The target is a DUF4123 domain-containing protein.

Target sequence: MTTWMLLVHTDHLLPSLFRQMGRPDFVRLFDSTELMIYSQFSPLLVKDGDDGTLLQAIKEAPTHWPGLVIESEHSAEAVREHLRHLLIIRFKQTRKGMLHYWNPAVAECFFPACTDENLNLWLGPISRLNWHASRETGWQSLDSPHADTWLPSTSNHLLVLSAEQSLALDQYIANGQES

Starting minibinder sequence: SAKKLVAMSMNDFPDPIMEIDEEELKETKEAVENEEDEEKKEEIQLKAAIKMLKKNPRQAAIFEKKAKEMEK

Folding the sequences together gives this model.
């Protein structure tokens, strides 16, 4: 089991990461994708150190490190490429969009709306996905019962939102518009 | 700075799906590949990010609000 963090790009992220780890093992998620022109704003995919110091820092100050905590038994390449596969989805039949799934506010509405059938498509090699929703709600997690038998897709087809996922995102948008 | 403003605007209560204009991505990638000056490459990419952000009305509104706050 290896732990990864997919961290929201903040102006503090890189300085904080180097203070915490010295020689952090990370990539910009958008690199080698259609989103590469936005890489200066990309979330960072960071491998936790063997001593677990980054994970501990995130647990102690989760709002300083917004993002996802990802647990998987699959290879670094399998995890990275799956996370890149989730970036661009098809919506409204023919349109393409970037799904902001690594932001905890979006994750809180999106991932719980996955059905049992869809869960394997979205979590893929991920055994457990964790995010800090808010101080009031705290840490949330989602276990995939099929991560150990997951195989990488040979299809280049984009993922499509389910009706449940689409409804959850519509509610998220509506709640934001109340302010 | 504009770079900080874009990062803040993308992260604060984001649209869950930000629509992609494939033609604009292609044009931006070609412009960056044809540019030799690294500072100009970064400027092209920053302008593309601002353009994408402004096509999303909620993010555009957040961008304008934060820009006004920074002018103080």
């Amino acid at each position: 089991m290896t732990t990864w963090m997919l961290l929201v790009h903040t102006d503090h992220l890189l300085p904080s990461l180097f203070r915490q780890m010295g020689r952090p093992d990370f990539v910009r998620l958008f690199d080698s994708t259609e989103l590469m022109i936005y890489s200066q704003f990309s979330p960072l995919l960071v491998k936790d150190g063997d001593d677990g110091t980054l994970l501990q820092a995130i647990k102690e100050a989760p709002t300083h490190w917004p993002g996802l905590v990802i647990e998987s038994e699959h290879s670094a390449e399998a995890v990275r490429e799956h996370l890149r596969h989730l970036l661009i989805i098809r919506f409204k039949q023919t349109r393409k969009g970037m799904l902001h799934y690594w932001n905890p506010a979006v994750a809180e509405c999106f991932f719980p709306a996955c059905t049992d059938e869809n869960l394997n498509l979205w979590l893929g090699p991920i055994s457990r996905l964790n995010w800090h929703a808010s101080r009031e709600t705290g840490w949330q997690s989602l276990d995939s019962p099929h991560a150990d038998t997951w195989l990488p897709s040979t299809s280049n087809h984009l993922l499509v939102l389910s009706a449940e996922q689409s409804l959850a995102l519509d509610q998220y948008i509506a709640n934001g518009q109340e302010s | 700075s504009a770079k900080k403003l874009v990062a803040m605007s993308m992260n604060d209560f984001p649209d869950p799906i930000m629509e992609i204009d494939e033609e604009e991505l292609k044009e931006t990638k070609e412009a960056v590949e044809n540019e030799e000056d690294e500072e100009k490459k970064e400027e092209i990419q920053l302008k593309a990010a601002i353009k994408m952000l402004k096509k999303n009305p909620r993010q555009a509104a957040i961008f304008e609000k934060k820009a006004k706050e920074m002018e103080k």

All structures and outcomes here are computed, not measured, and reflect how favorably a model judges each interface.

What happens when the starting binder, the first parent, receives V6E, N11Q and Q45L?

Result: The variant ranks lower and is dropped. In the first helix, V6 rests on the target's F41, whereas E6 only grazes H9, T10 and D11. Q11 stays against the target's V8 but loses N11's hydrogen bonds with H9 and N103. L45, like Q45, touches the target's I37. The first helix may be less well anchored, though no mutation can be blamed individually.

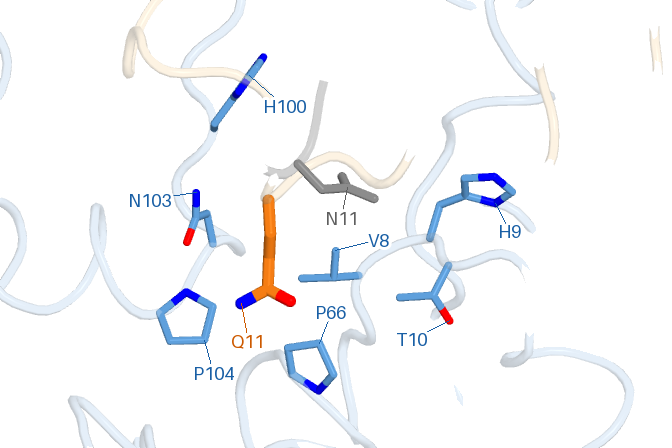
N11Q near the target's V8, H9 and N103, with the old side chain gray, the new one orange and target residues blue. Each close-up shows one of several predicted models, with close polar atoms joined by dashes; the description keeps to bonds found in a majority of the models.

How does the binder fare with P14D, I20Q and Q45Y?

Result: It is expected to be a much weaker binder, so the parent stays. In the loop after the first helix, D14 gives up proline's contacts with the target's H100 and N103. Just past the binder's strand, Q20 keeps its backbone bond to the target's K96 but loses M98. Y45 still meets the target's I37. Putting polar groups where nonpolar ones were nestled plausibly accounts for the loss.

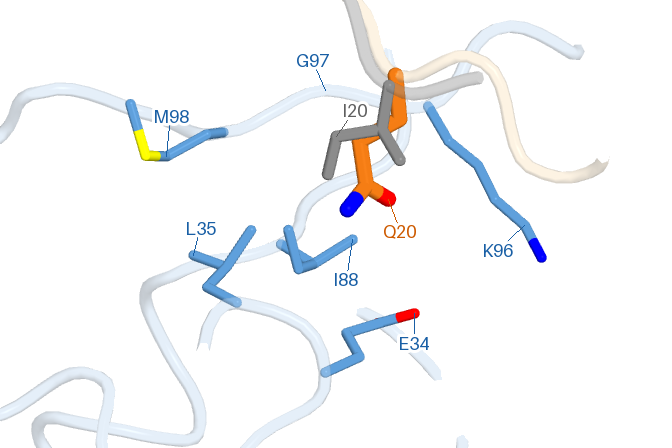
I20Q beside the target's I88, K96, G97 and M98.

What do M10H, I17L and I20Y do together?

Result: This combination ranks below the parent and is set aside. H10 leaves the target's F41 for H100, and L17, on the strand, trades the target's G97 for L99. Y20 gains a hydrogen bond to the target's E34 but loses the backbone bond to K96. The larger ring may disturb the pairing between binder and target strands.

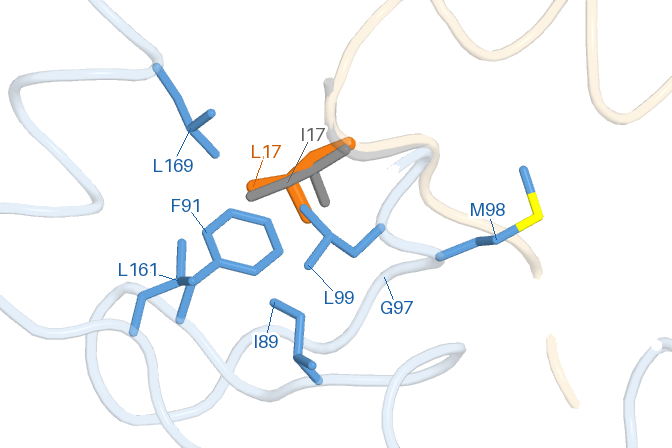
I17L among the target's I89, F91, L99 and L169.

Where does a variant with N11Y, P14A and R58F rank?

Result: It ranks about level with the parent, which is retained. Y11 loses the hydrogen bond to the target's H9, and the small A14 only brushes Y172 and I173. In the last helix, F58 reaches the target's Q177 as well as I173. Gains and losses may cancel.

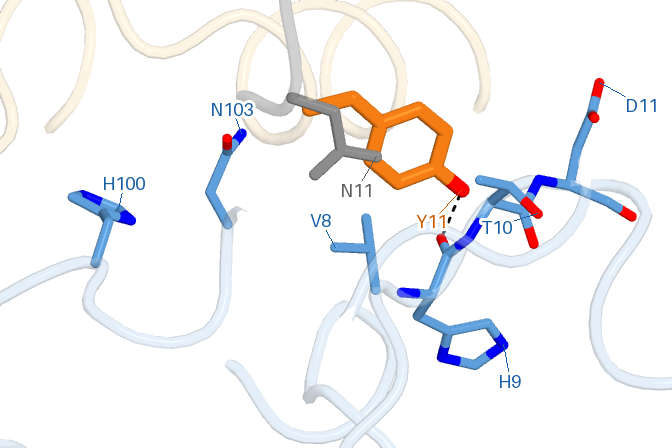
N11Y near the target's V8, H9 and N103.

What follows from F13H, P14M and Q45D?

Result: Predicted binding is weaker, and the mutations are discarded. H13 forms a hydrogen bond to the target's Y172, but M14 loses proline's contacts with H100 and N103, and D45 hardly reaches I37. The new bond may not make up for the looser fit.

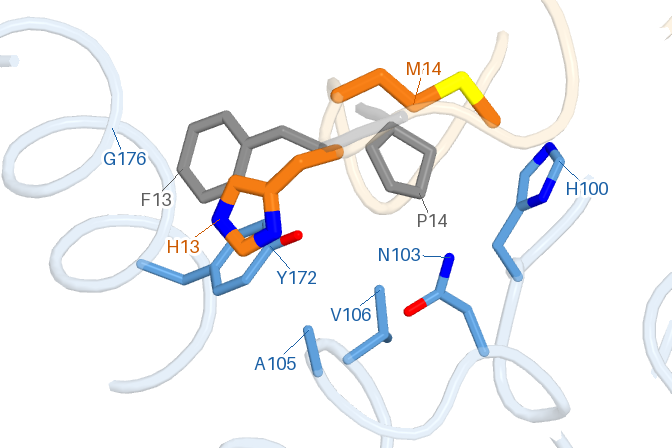
F13H and P14M near the target's H100, N103 and Y172.

What is the effect of M10R alone?

Result: The variant ranks lower and is not kept. R10 still touches the target's F41 and adds hydrogen bonds to the backbone of H9, T10 and Q40. However, the binder's K3 loses the target's Q40 and F41, and the binder's K4 loses its salt bridge to the target's D11. Accommodating a long, charged side chain may shift the start of the helix.

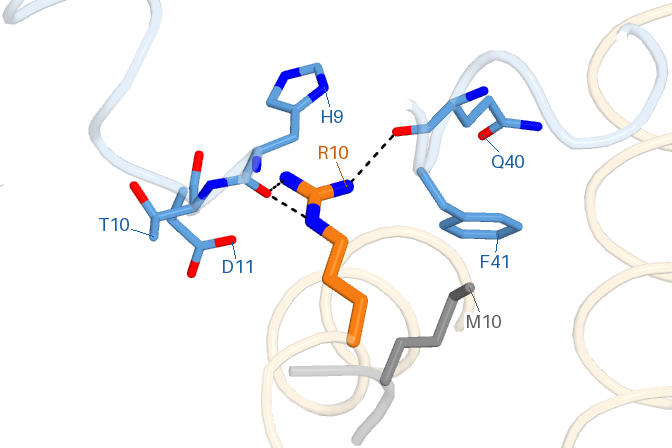
M10R beside the target's H9, T10, Q40 and F41.

How does M10L compare with the parent?

Result: It is expected to be a stronger binder and becomes the parent. Leucine lies against the target's F41, as methionine does. Elsewhere, the binder's D15 gains a backbone hydrogen bond to the target's H100, and the binder's I20 settles against the target's K96. Leucine is nonpolar and less flexible than methionine, so it may steady the helix and the following loop.

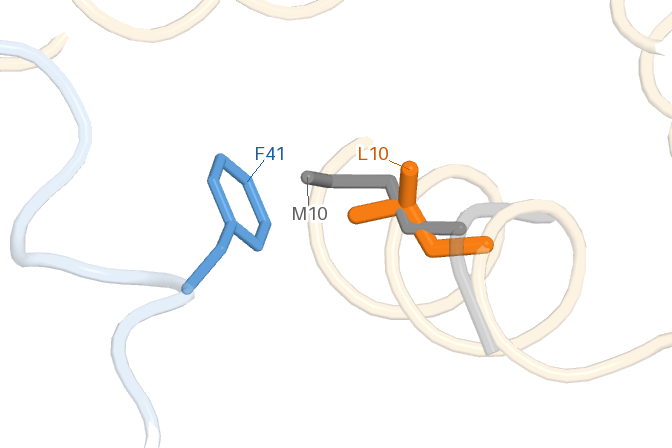
M10L next to the target's F41.

What does Q45K do to the L10 parent?

Result: The ranking is essentially unchanged, so Q45 stays. From the third helix, either side chain touches the target's I37. The contact probably relies on the hydrocarbon stem that glutamine and lysine share.

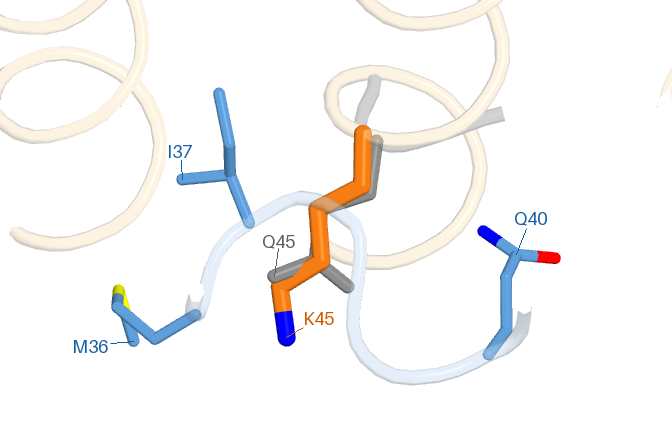
Q45K near the target's M36, I37 and Q40.

What happens with P16G, just before the binder's strand?

Result: The variant ranks about the same and is not adopted. Glycine gives up proline's contacts with the target's V106, L169, Y172 and I173, yet keeps the backbone pairing with H100 and adds further hydrogen bonding to it. That may offset the missing ring.

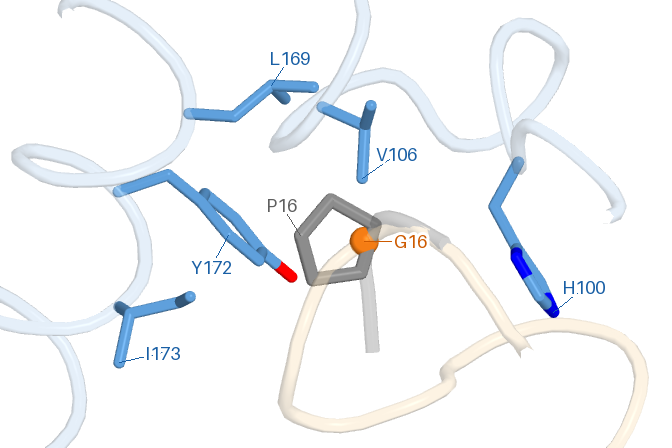
P16G near the target's H100, V106, L169, Y172 and I173.

How do K3L, I17Y and E22Q fare as a group?

Result: They give a weaker predicted binder, and the parent stands. L3 makes firmer contact with the target's F41 than lysine does, but Y17 loses I89 and G97. In the second helix, Q22 replaces the salt bridge to the target's K96 with a hydrogen bond. Tyrosine may be too bulky for its nonpolar site, although its effect is not isolated.

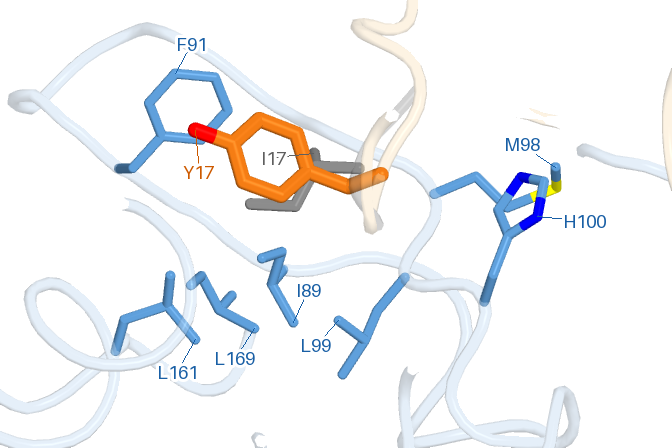
I17Y among the target's I89, F91 and L169.

What is the outcome of P16H?

Result: The variant ranks far lower and is rejected. H16 keeps the backbone pairing with the target's H100 and still touches V106, L169 and I173, but loses Y172. The binder's F13 and P14 also lose their hold on that tyrosine. Since glycine is tolerated here, the likely problem is a larger, polar ring crowding a mostly nonpolar pocket.

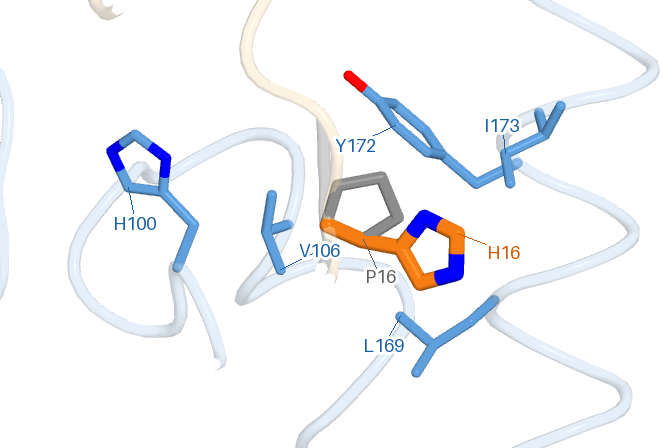
P16H among the target's V106, L169, Y172 and I173.

What do F13N, D15P and E22S do in combination?

Result: This variant ranks higher and takes over as the parent. N13 only skims the target surface around Y172 that phenylalanine covers, while P15 preserves the backbone bond to H100. S22 exchanges the salt bridge with the target's K96 for hydrogen bonds to both K96 and E34. Further along that helix, the binder's L25 and K29 gain contact with the target's E34 and M36, respectively. Proline may stiffen the loop and serine may let the helix sit closer, but the credit cannot be divided.

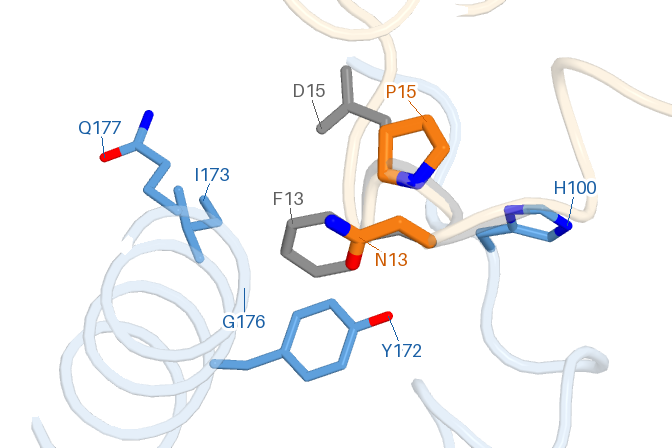
F13N and D15P near the target's H100, Y172 and G176.

How does Q45K behave in this new parent?

Result: Predicted binding stays about the same, and the mutation is left out. K45 now only grazes the target's I37 and Q40, suggesting that this position contributes little.

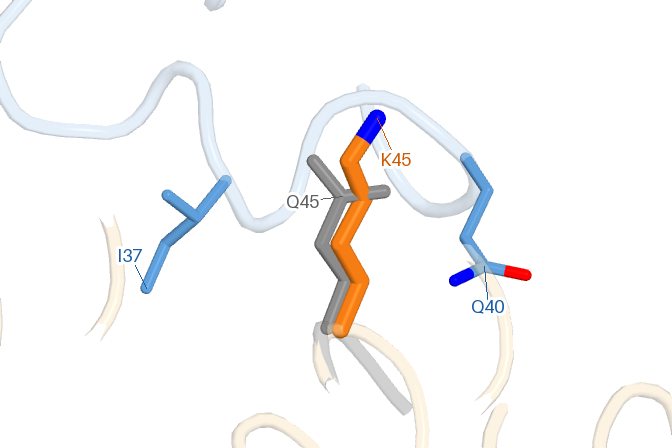
Q45K near the target's I37 and Q40.

What comes of P16M, I17F and S22E?

Result: The variant is expected to be a weaker binder and is not carried forward. M16 extends to the target's C109 and F110, and F17 adds I89 and K96. E22 restores the salt bridge to the target's K96 but loses the bond to E34. Meanwhile, the binder's E19 loses its close fit against the target's F91 and R95. The larger side chains may push the strand out of place despite touching more of the target.

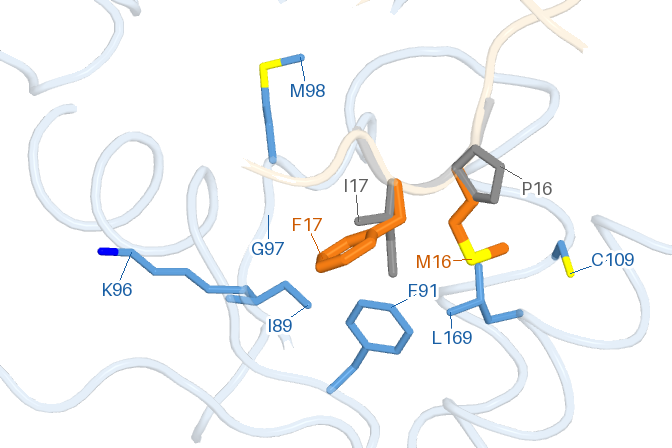
P16M and I17F near the target's I89, F91, C109 and L169.

How does I17V alone rank?

Result: It ranks alongside the parent, so I17 remains. Valine keeps the target's F91 and G97 and trades L169 for I89. Both side chains branch at the beta carbon, a shape that suits strands and may explain the tolerance.

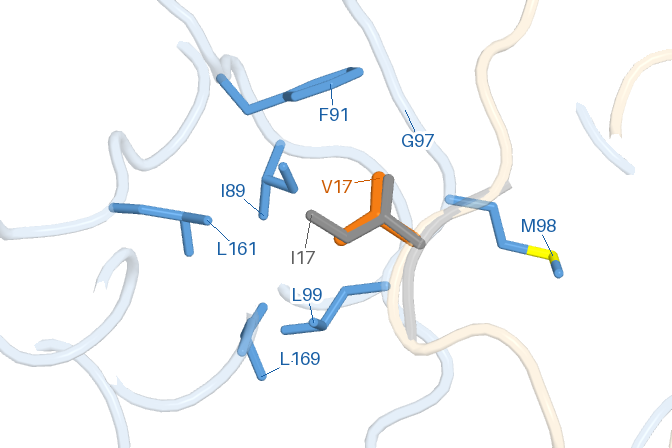
I17V among the target's I89, F91, G97 and L169.

What is the effect of N13D, E30K and M52L?

Result: The ranking hardly moves, and the parent is kept. D13 loses asparagine's faint touch on the target, and position 30 makes no lasting contact with either charge. In the third helix, L52 rests on the target's Y38 as methionine does, so little changes at the interface.

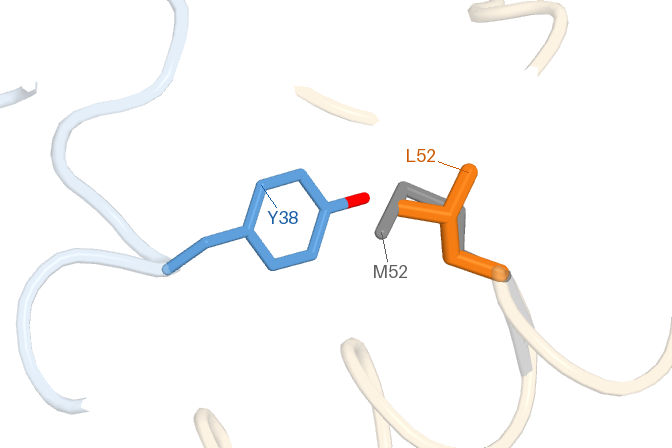
M52L beside the target's Y38.

What does K66L, in the last helix, do?

Result: The variant is expected to bind about as well as the parent, which stays. Neither side chain makes steady contact with the target, which probably explains the indifference.

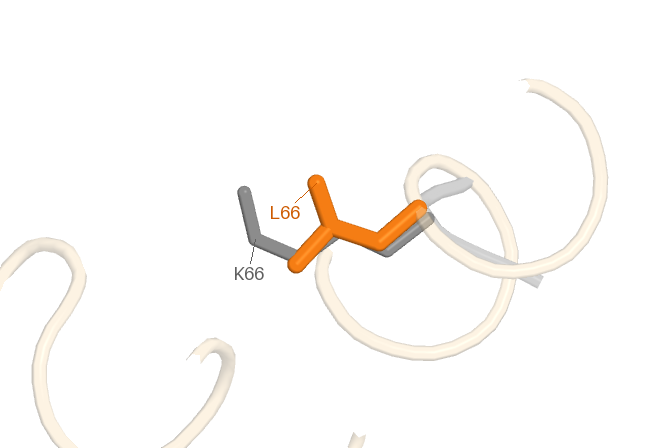
K66L, with no target residue close enough to be drawn.

The best design carries M10L, F13N, D15P and E22S, and it ranks far higher than the start, with a confidently predicted interface.

Final sequence: SAKKLVAMSLNDNPPPIMEIDSEELKETKEAVENEEDEEKKEEIQLKAAIKMLKKNPRQAAIFEKKAKEMEK

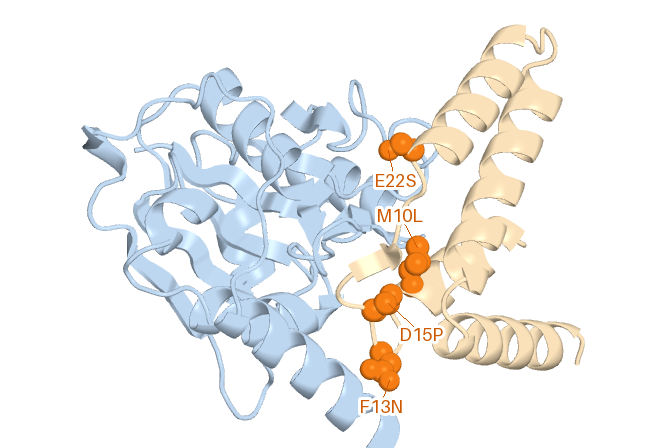
The final complex, with the target pale blue, the binder pale orange and the mutated side chains as orange spheres.

The predictions favor a binder whose backbone pairs with the target's, joining binder positions 16, 18 and 20 to the target's H100, M98 and K96. The side chains along this stretch do best when compact and nonpolar. Position 16 accepts proline or glycine near the target's V106, L169 and Y172, and position 17 accepts isoleucine or valine against F91. Isoleucine at 20 fits against the target's I88, while the binder's E19 forms a salt bridge with the target's R95.

On either side, the favored design has leucine at 10, prolines at 14 and 15, and a serine at 22 that bonds to the target's E34 and K96. Nonpolar helix residues, including V6, L25, L46 and A49, cover the target's I37, Y38 and F41. Positions 30, 45 and 66 appear more forgiving.

The predictions most clearly disfavor histidine at 16 and arginine at 10. Aromatic rings at 17 or 20 and polar replacements at 14 or 20 also look unfavorable, although they appear only alongside other mutations.